Designing a minibinder against an ASCH domain protein

The target is an ASCH domain-containing protein from Lentisphaerota.

Target sequence: MKVLSVRQPWAWLIVSGFKNIENRTWKTDYRGELFIHASQGFDWTALEWLEQFWEYQTLVCRHFGIRGPSITMRKEEFGAIVGYADLTDCVRNANSIWAMPGCWHWELHRALQLAPIQMKGRLGIFEIPEPEALR

Starting binder sequence: MDEDILDILERIAEGGSLDEQIDILLKELKGGYFLRALLIYRRIYKYTHPEEREKIKKRLEEDDNENVKEAYEFMYNQ

The two are predicted to dock like this:
């Protein structure tokens, strides 16, 4: 299975279905299922953006009479495979709030969260045997 | 019932004392909701007078829960 390591909380945002773009300085020709490994790192600069994002999402949900999204990321979601998404495209001009200028935009769809599978990450897209728990 | 982020932030705004707000933060940390707890911490810190902010640090530092210890390290010892 193909795996990409991503820092938290970005990995959680991907597998929870909120973040549809992964930003990289390099492109890939790979298309298909991409497992998301949450690295040991945490991007502290994300917190201000996430507060604003959650407040906005919750206000939208409340306007439609539903509760806002739950923030469920736990500490066990570091150094682990935390889910997967379908890598459908790799472009420079994605139209998404998650797309950073000057990056390749890896478009991700149909994200699914998994129970964490502890493992070490690697650089780039790497391949591992499918864990027995997934069969 | 699960609370969304606005429910939690409203409880903090309505919770009165800084000690009550810190109790909310500690409960979330002890429950293992790491990202949610960090957002709560930011809100408490931002609206706490600078001279009282040391109380937040001390309350987290003195707690012996493992999740709280990890959060303290991320917040204060980077």
């Amino acid at each position: 299975m193909k795996v990409l390591s991503v820092r938290q909380p970005w990995a959680w945002l991907i597998v929870s279905g909120f973040k549809n773009i992964e930003n990289r300085t390099w492109k890939t020709d790979y298309r298909g299922e991409l497992f998301i490994h949450a690295s040991q790192g945490f991007d502290w600069t994300a917190l201000e953006w996430l507060e604003q994002f959650w407040e906005y999402q919750t206000l939208v949900c409340r306007h439609f009479g539903i509760r806002g999204p739950s923030i469920t990321m736990r500490k066990e979601e570091f150094g682990a495979i935390v889910g997967y998404a379908d890598l459908t495209d790799c472009v420079r001009n994605a139209n998404s709030i998650w797309a950073m200028p000057g990056c390749w935009h890896w478009e991700l769809h149909r994200a699914l969260q998994l129970a964490p599978i502890q493992m070490k990450g690697r650089l780039g897209i790497f391949e591992i045997p499918e864990p027995e728990a997934l069969r | 019932m699960d609370e969304d982020i606005l429910d939690i932030l409203e409880r903090i705004a309505e919770g009165g004392s800084l000690d009550e707000q810190i109790d909310i933060l500690l409960k979330e940390l002890k429950g293992g909701y790491f990202l949610r707890a960090l957002l709560i911490y930011r809100r408490i810190y931002k609206y706490t007078h600078p001279e009282e902010r040391e109380k937040i640090k001390k309350r987290l530092e003195e707690d012996d829960n493992e999740n709280v210890k990890e959060a303290y390290e991320f917040m204060y010892n980077q």

Every structure and every effect on binding described here comes from computation rather than experiment.

What happens when the binder receives L6G and R42P? Prediction: the variant greatly underperforms in silico, and no reliable complex emerges. Leu6 lay against target Glu55, Thr58, Leu59 and Arg62, while Arg42 formed a salt bridge with target Glu51. Glycine and proline both tend to weaken helices, so either could be responsible.

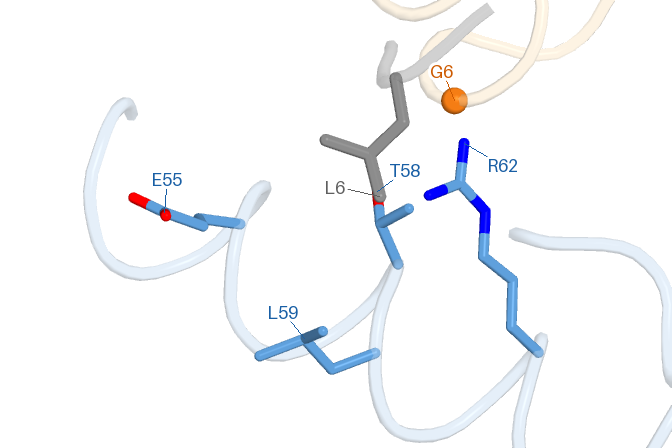
L6G beside target Glu55, Thr58, Leu59 and Arg62, with the old side chain gray, the new orange and the target's residues blue. The close-ups each come from a single predicted structure, whose polar contacts are dashed; the discussion ignores those that don't recur across predictions.

Does D2E, in the binder's opening loop, make a difference? Prediction: the variant is level with its parent, the best design so far. Asp2 made a backbone hydrogen bond to target Arg67, whereas Glu2 only grazes target Arg67 and Ser70. That bond appears dispensable.

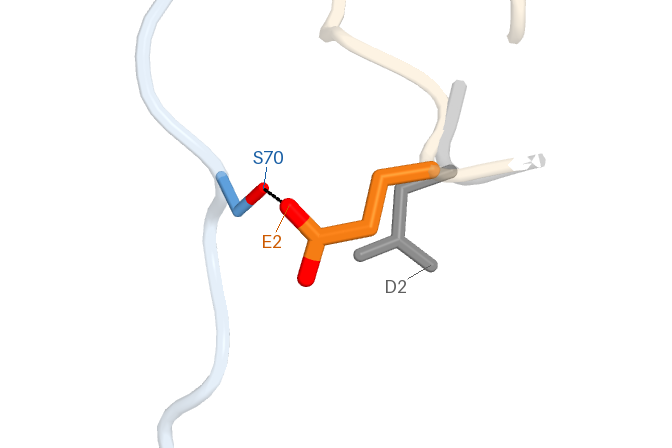
D2E near target Ser70.

How do R43K and F74Y fare together? Prediction: stability is essentially unchanged. Binder Lys43 preserves the salt bridges to target Glu51 and Glu55, and Tyr74 rests against target Trp44 as phenylalanine did. Both replacements conserve the original chemistry.

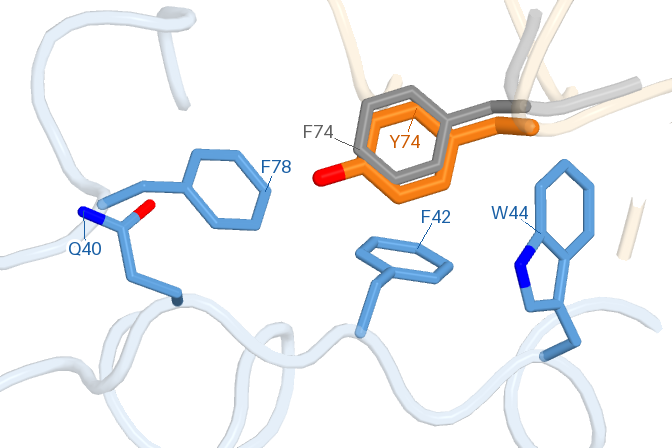
F74Y among target Gln40, Phe42, Trp44 and Phe78.

What about L38D, in the binder's third helix? Prediction: it strongly destabilizes the complex, leaving the binder's placement uncertain. Leu38 nestled against target Phe42, Trp44 and Leu47. Burying a charge among these nonpolar side chains probably costs too much.

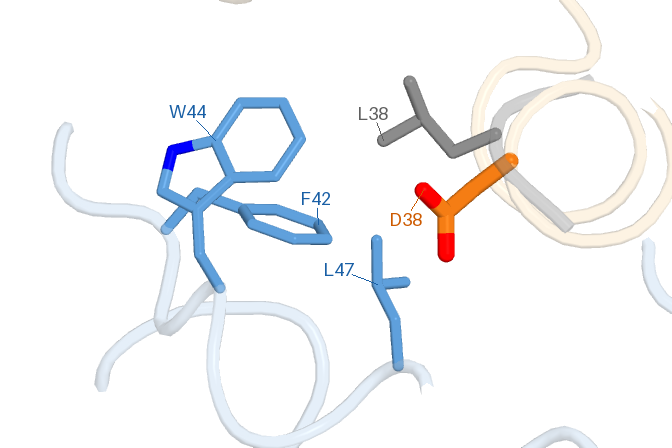
L38D, laid onto the earlier design's pose, with target Phe42, Trp44 and Leu47.

Next come L39A and R42H: what follows? Prediction: the pair falls far below the parent in silico, with no dependable binding geometry. Binder Leu39 touched target Leu47, Glu51 and Trp54, and Arg42 paired with that same glutamate. Both side chains shrink, and this variant cannot separate their effects.

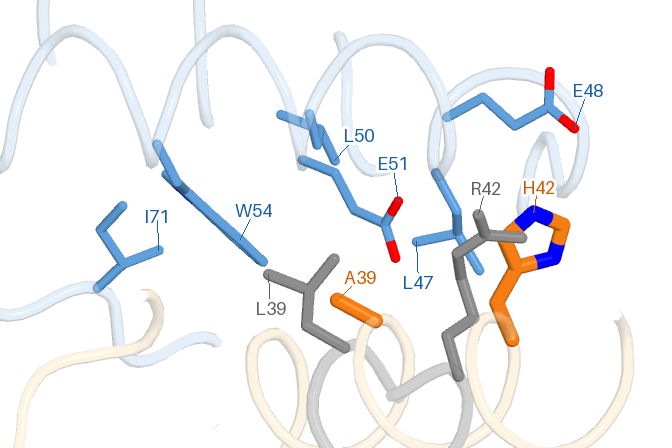
R42H and L39A near target Leu47, Glu48, Glu51 and Trp54.

What do D2S and R43M bring? Prediction: a large destabilization, with no convincing docked structure. Methionine cannot replace the salt bridges from binder Arg43 to target Glu51 and Glu55. Since position 2 tolerated glutamate, the lost positive charge is the likelier cause, though serine is untested alone.

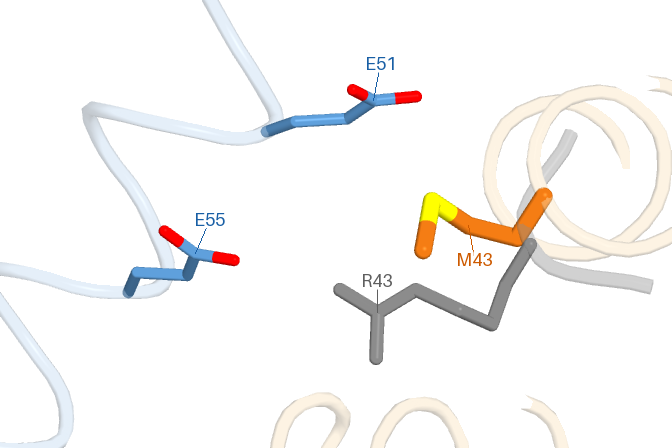
R43M facing target Glu51 and Glu55.

How does reversing a charge with R42E play out? Prediction: the variant roughly matches the parent. Binder Glu42 keeps contact with target Leu47 but loses target Glu48 and the salt bridge to Glu51. Despite its acidic surroundings, this position apparently does not require a positive charge.

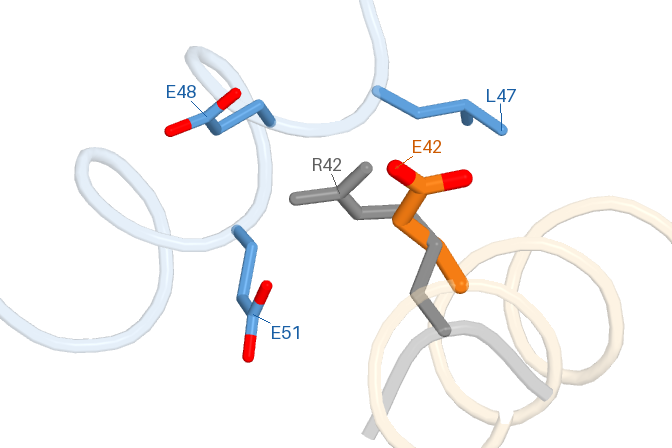
R42E with target Leu47, Glu48 and Glu51.

And R42H on its own? Prediction: it outperforms the parent in silico and is carried forward. Binder His42 touches target Leu47 and hydrogen-bonds to Glu48. One helical turn away, binder Lys46 gains salt bridges to target Glu48 and Glu51, perhaps because the shorter histidine leaves it room. The earlier loss with this replacement therefore seems to have depended on L39A.

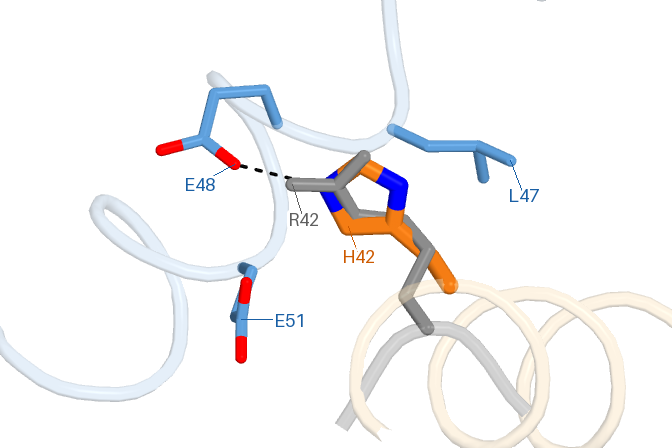
R42H beside target Leu47, Glu48 and Glu51.

What is the effect of L35A with M75E? Prediction: the complex is severely destabilized and cannot be modelled reliably. Binder Leu35 filled a nonpolar pocket of target Pro9, Trp12, Phe42, Ile71 and Met73, while Met75 touched target Trp44. An underfilled pocket, a charge beside the tryptophan, or both could explain the loss.

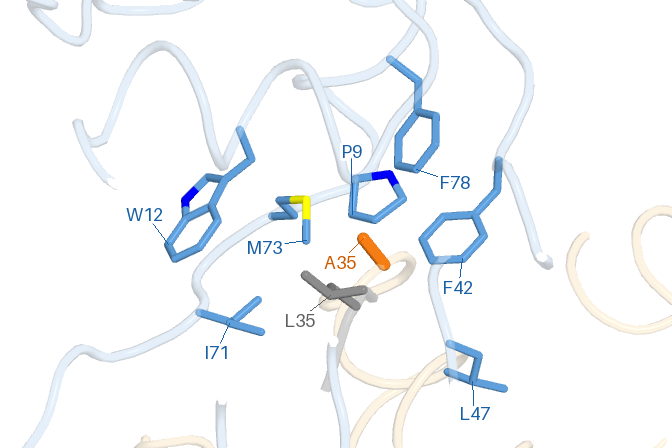
L35A amid target Pro9, Trp12, Phe42, Ile71 and Met73.

Where do E70F and M75I, in the binder's fifth helix, lead? Prediction: together they stabilize the complex, and the variant becomes the parent. Phe70 gives up a salt bridge to target Lys75 but lies against both that lysine and target Phe78. Ile75 only brushes target Trp44. The aromatic contact is a plausible source of the gain, although neither replacement is isolated here.

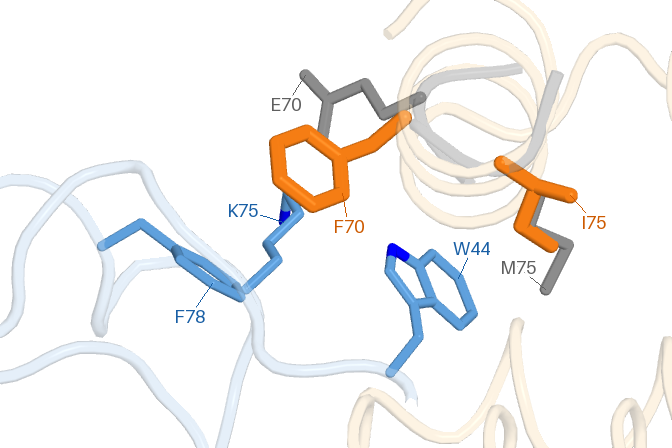
E70F and M75I with target Trp44, Lys75 and Phe78.

How does the binder respond to Y33K and F70Q? Prediction: it underperforms in silico. Lys33 still touches target Thr72, but Gln70 loses target Phe78 and scarcely reaches Lys75. Binder Asn67 also loses its hydrogen bond to that lysine. Removing the ring at position 70 may be the problem, though Lys33 could contribute.

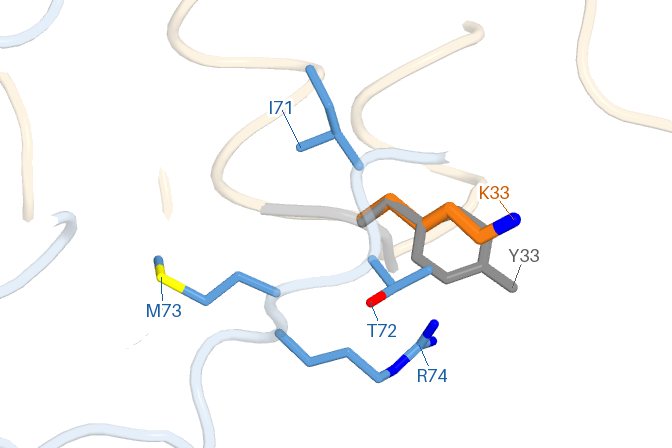
Y33K near target Ile71, Thr72, Met73 and Arg74.

What does L39A do alone? Prediction: it destabilizes the complex. Binder Leu39 spanned target Leu47, Leu50 and Glu51, whereas alanine makes only faint contact with Leu47. The bonds from binder His42 to target Glu48 and from binder Lys46 to target Glu51 also disappear, suggesting that the leucine's bulk helps seat this helix.

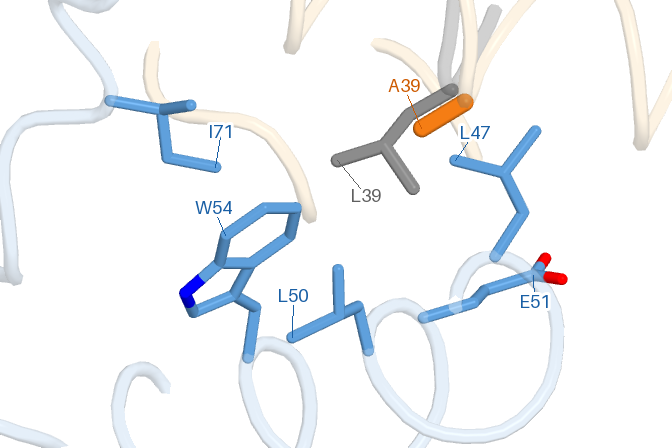
L39A facing target Leu47, Leu50 and Glu51.

How does F70L compare? Prediction: the parent outperforms it in silico. Binder Leu70 retains contact with target Lys75 but not with Phe78. Nonpolar character alone seems insufficient, and the ring's reach and flat face probably matter.

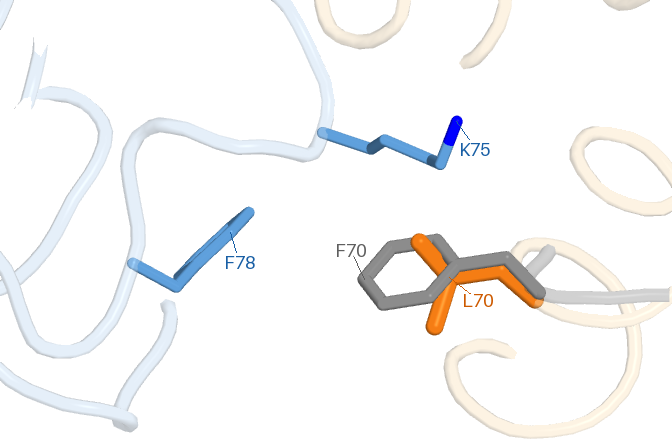
F70L beside target Lys75 and Phe78.

What comes of L35P and K46G? Prediction: stability drops sharply, and no trustworthy arrangement is found. Besides filling its pocket, binder Leu35 made a backbone hydrogen bond with target Met73, and proline has no amide hydrogen to donate. Gly46 cannot form the salt bridges to target Glu48 and Glu51. Either replacement could also disturb the helix.

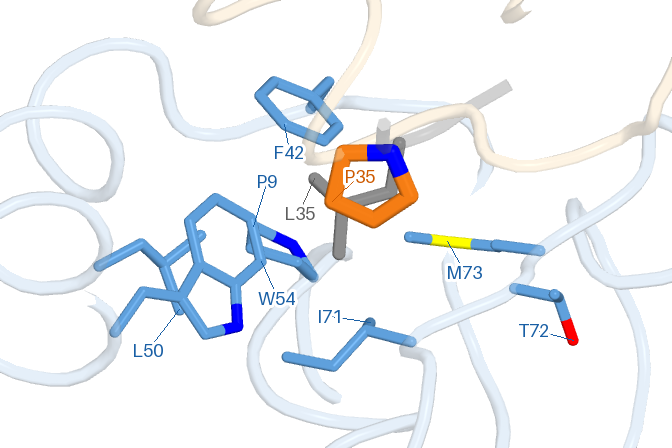
L35P among target Pro9, Phe42, Ile71 and Met73.

Does Q78L, at the binder's C-terminus, matter? Prediction: it neither stabilizes nor destabilizes the complex appreciably. Gln78 only skimmed target Trp44, and Leu78 makes no lasting contact, as fits a position outside the main interface.

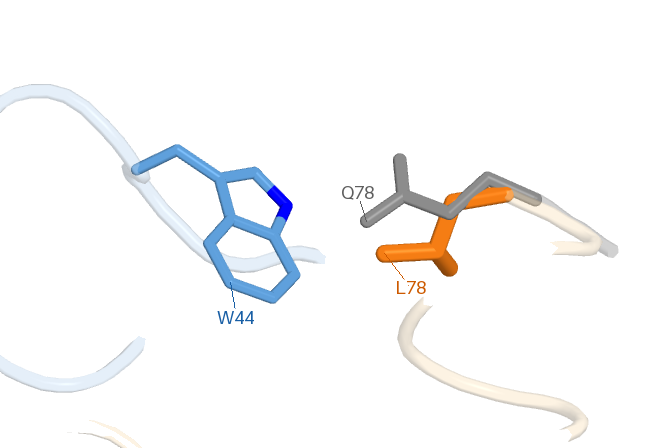
Q78L near target Trp44.

What results from L6E and A13Q in the binder's first helix? Prediction: the variant outperforms in silico, and both replacements are kept. Glu6 stays against target Glu55 and Thr58, gives up Leu59 and Arg62, and gains a hydrogen bond to the backbone of Glu55. Position 13 has no persistent target contact before or after. Binder Arg43 also loses its salt bridge to target Glu55, so the contacts do not clearly explain the gain.

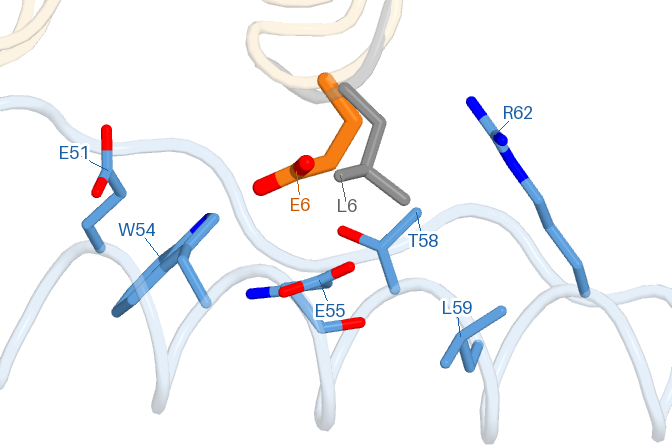
L6E with target Glu55, Thr58, Leu59 and Arg62.

What if E6L and F70E restore two starting residues? Prediction: the complex is greatly destabilized. Binder Leu6 lacks the hydrogen bond to target Glu55. Binder Glu70 hardly meets target Lys75, failing to recover its original salt bridge, and loses target Phe78. Both changes may contribute, and the result agrees with the other losses of Phe70.

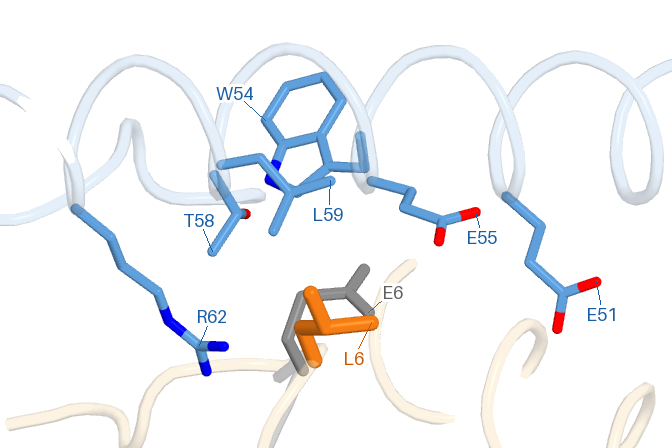
E6L near target Glu55 and Thr58.

And E6L paired with H42R? Prediction: this variant underperforms its parent in silico. Binder Leu6 recovers its original contacts but loses the hydrogen bond. Binder Arg42 forms salt bridges with target Glu48 and Glu51, while binder Lys46 loses both. The two basic residues may compete for the same partners, though the cost cannot be assigned to either replacement.

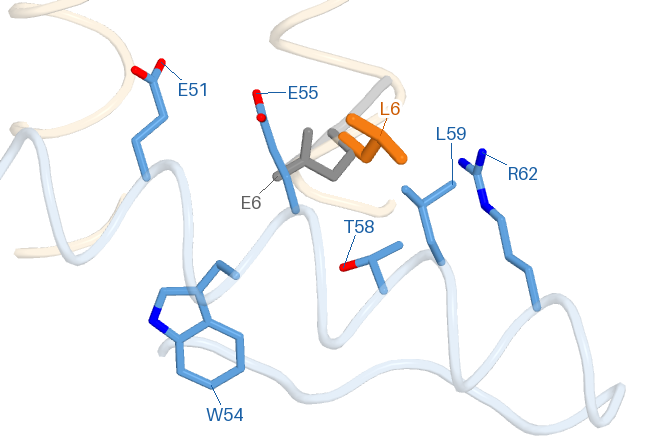
E6L alongside target Glu55, Thr58, Leu59 and Arg62.

What happens with D4E and Y33L, both in binder loops? Prediction: the pair stabilizes the complex and is retained. Glu4 keeps the salt bridge to target Arg62, and adds contact with target Arg67 and a hydrogen bond to the backbone of Gly68. Leu33 touches target Thr72 and Arg74, as tyrosine did. The longer acid's reach may account for the gain, but neither change is tested separately.

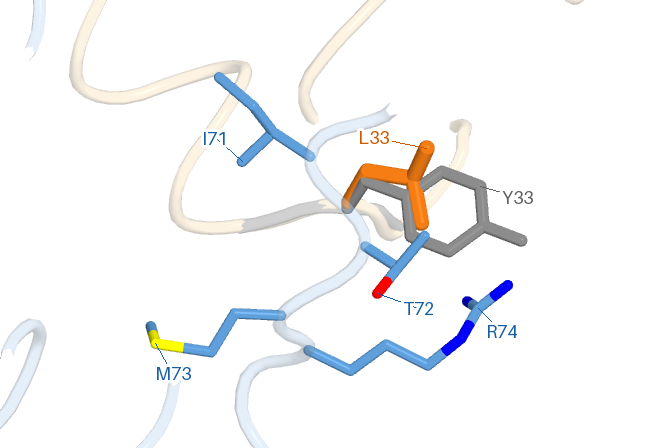
Y33L beside target Thr72 and Arg74.

This variant is the best overall. It carries D4E, L6E, A13Q, Y33L, R42H, E70F and M75I, has a confidently modelled interface, and far outperforms the starting binder in silico.

Final binder sequence: MDEEIEDILERIQEGGSLDEQIDILLKELKGGLFLRALLIYHRIYKYTHPEEREKIKKRLEEDDNENVKFAYEFIYNQ

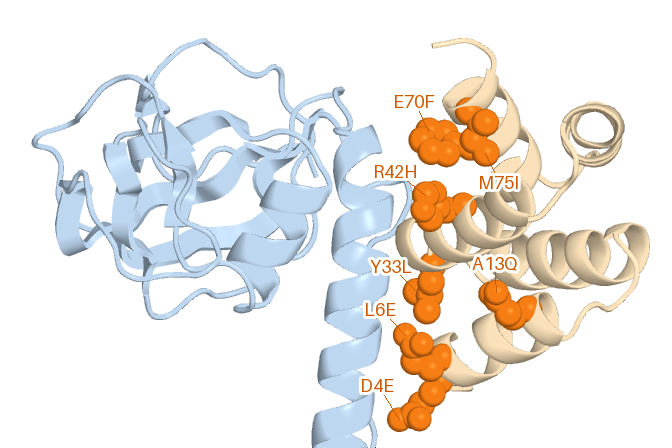
The final complex, with the target pale blue, the binder pale orange and side chains that differ from the start as orange spheres.

The predictions favor a nonpolar core on the binder's third helix. Leu35 fills the pocket around target Pro9, Trp12 and Met73, Leu38 meets target Phe42 and Trp44, and Leu39 covers target Leu47 and Leu50. Binder residues 34 and 35 also hydrogen-bond to the backbone of target Met73. Nearby, an aromatic ring is preferred at binder position 70, reaching target Lys75 and Phe78, while position 74 accepts phenylalanine or tyrosine against target Trp44.

Around this core, the models favor histidine at binder position 42 and positive side chains at 43 and 46, facing target Glu48 and Glu51. The best design also places glutamates at binder positions 4 and 6, near target Arg62 and Thr58 respectively, although each arrived with another replacement. The predictions argue against a charge at binder position 38, trimming the core leucines, removing the ring at 70, and putting proline or glycine into the contacting helices.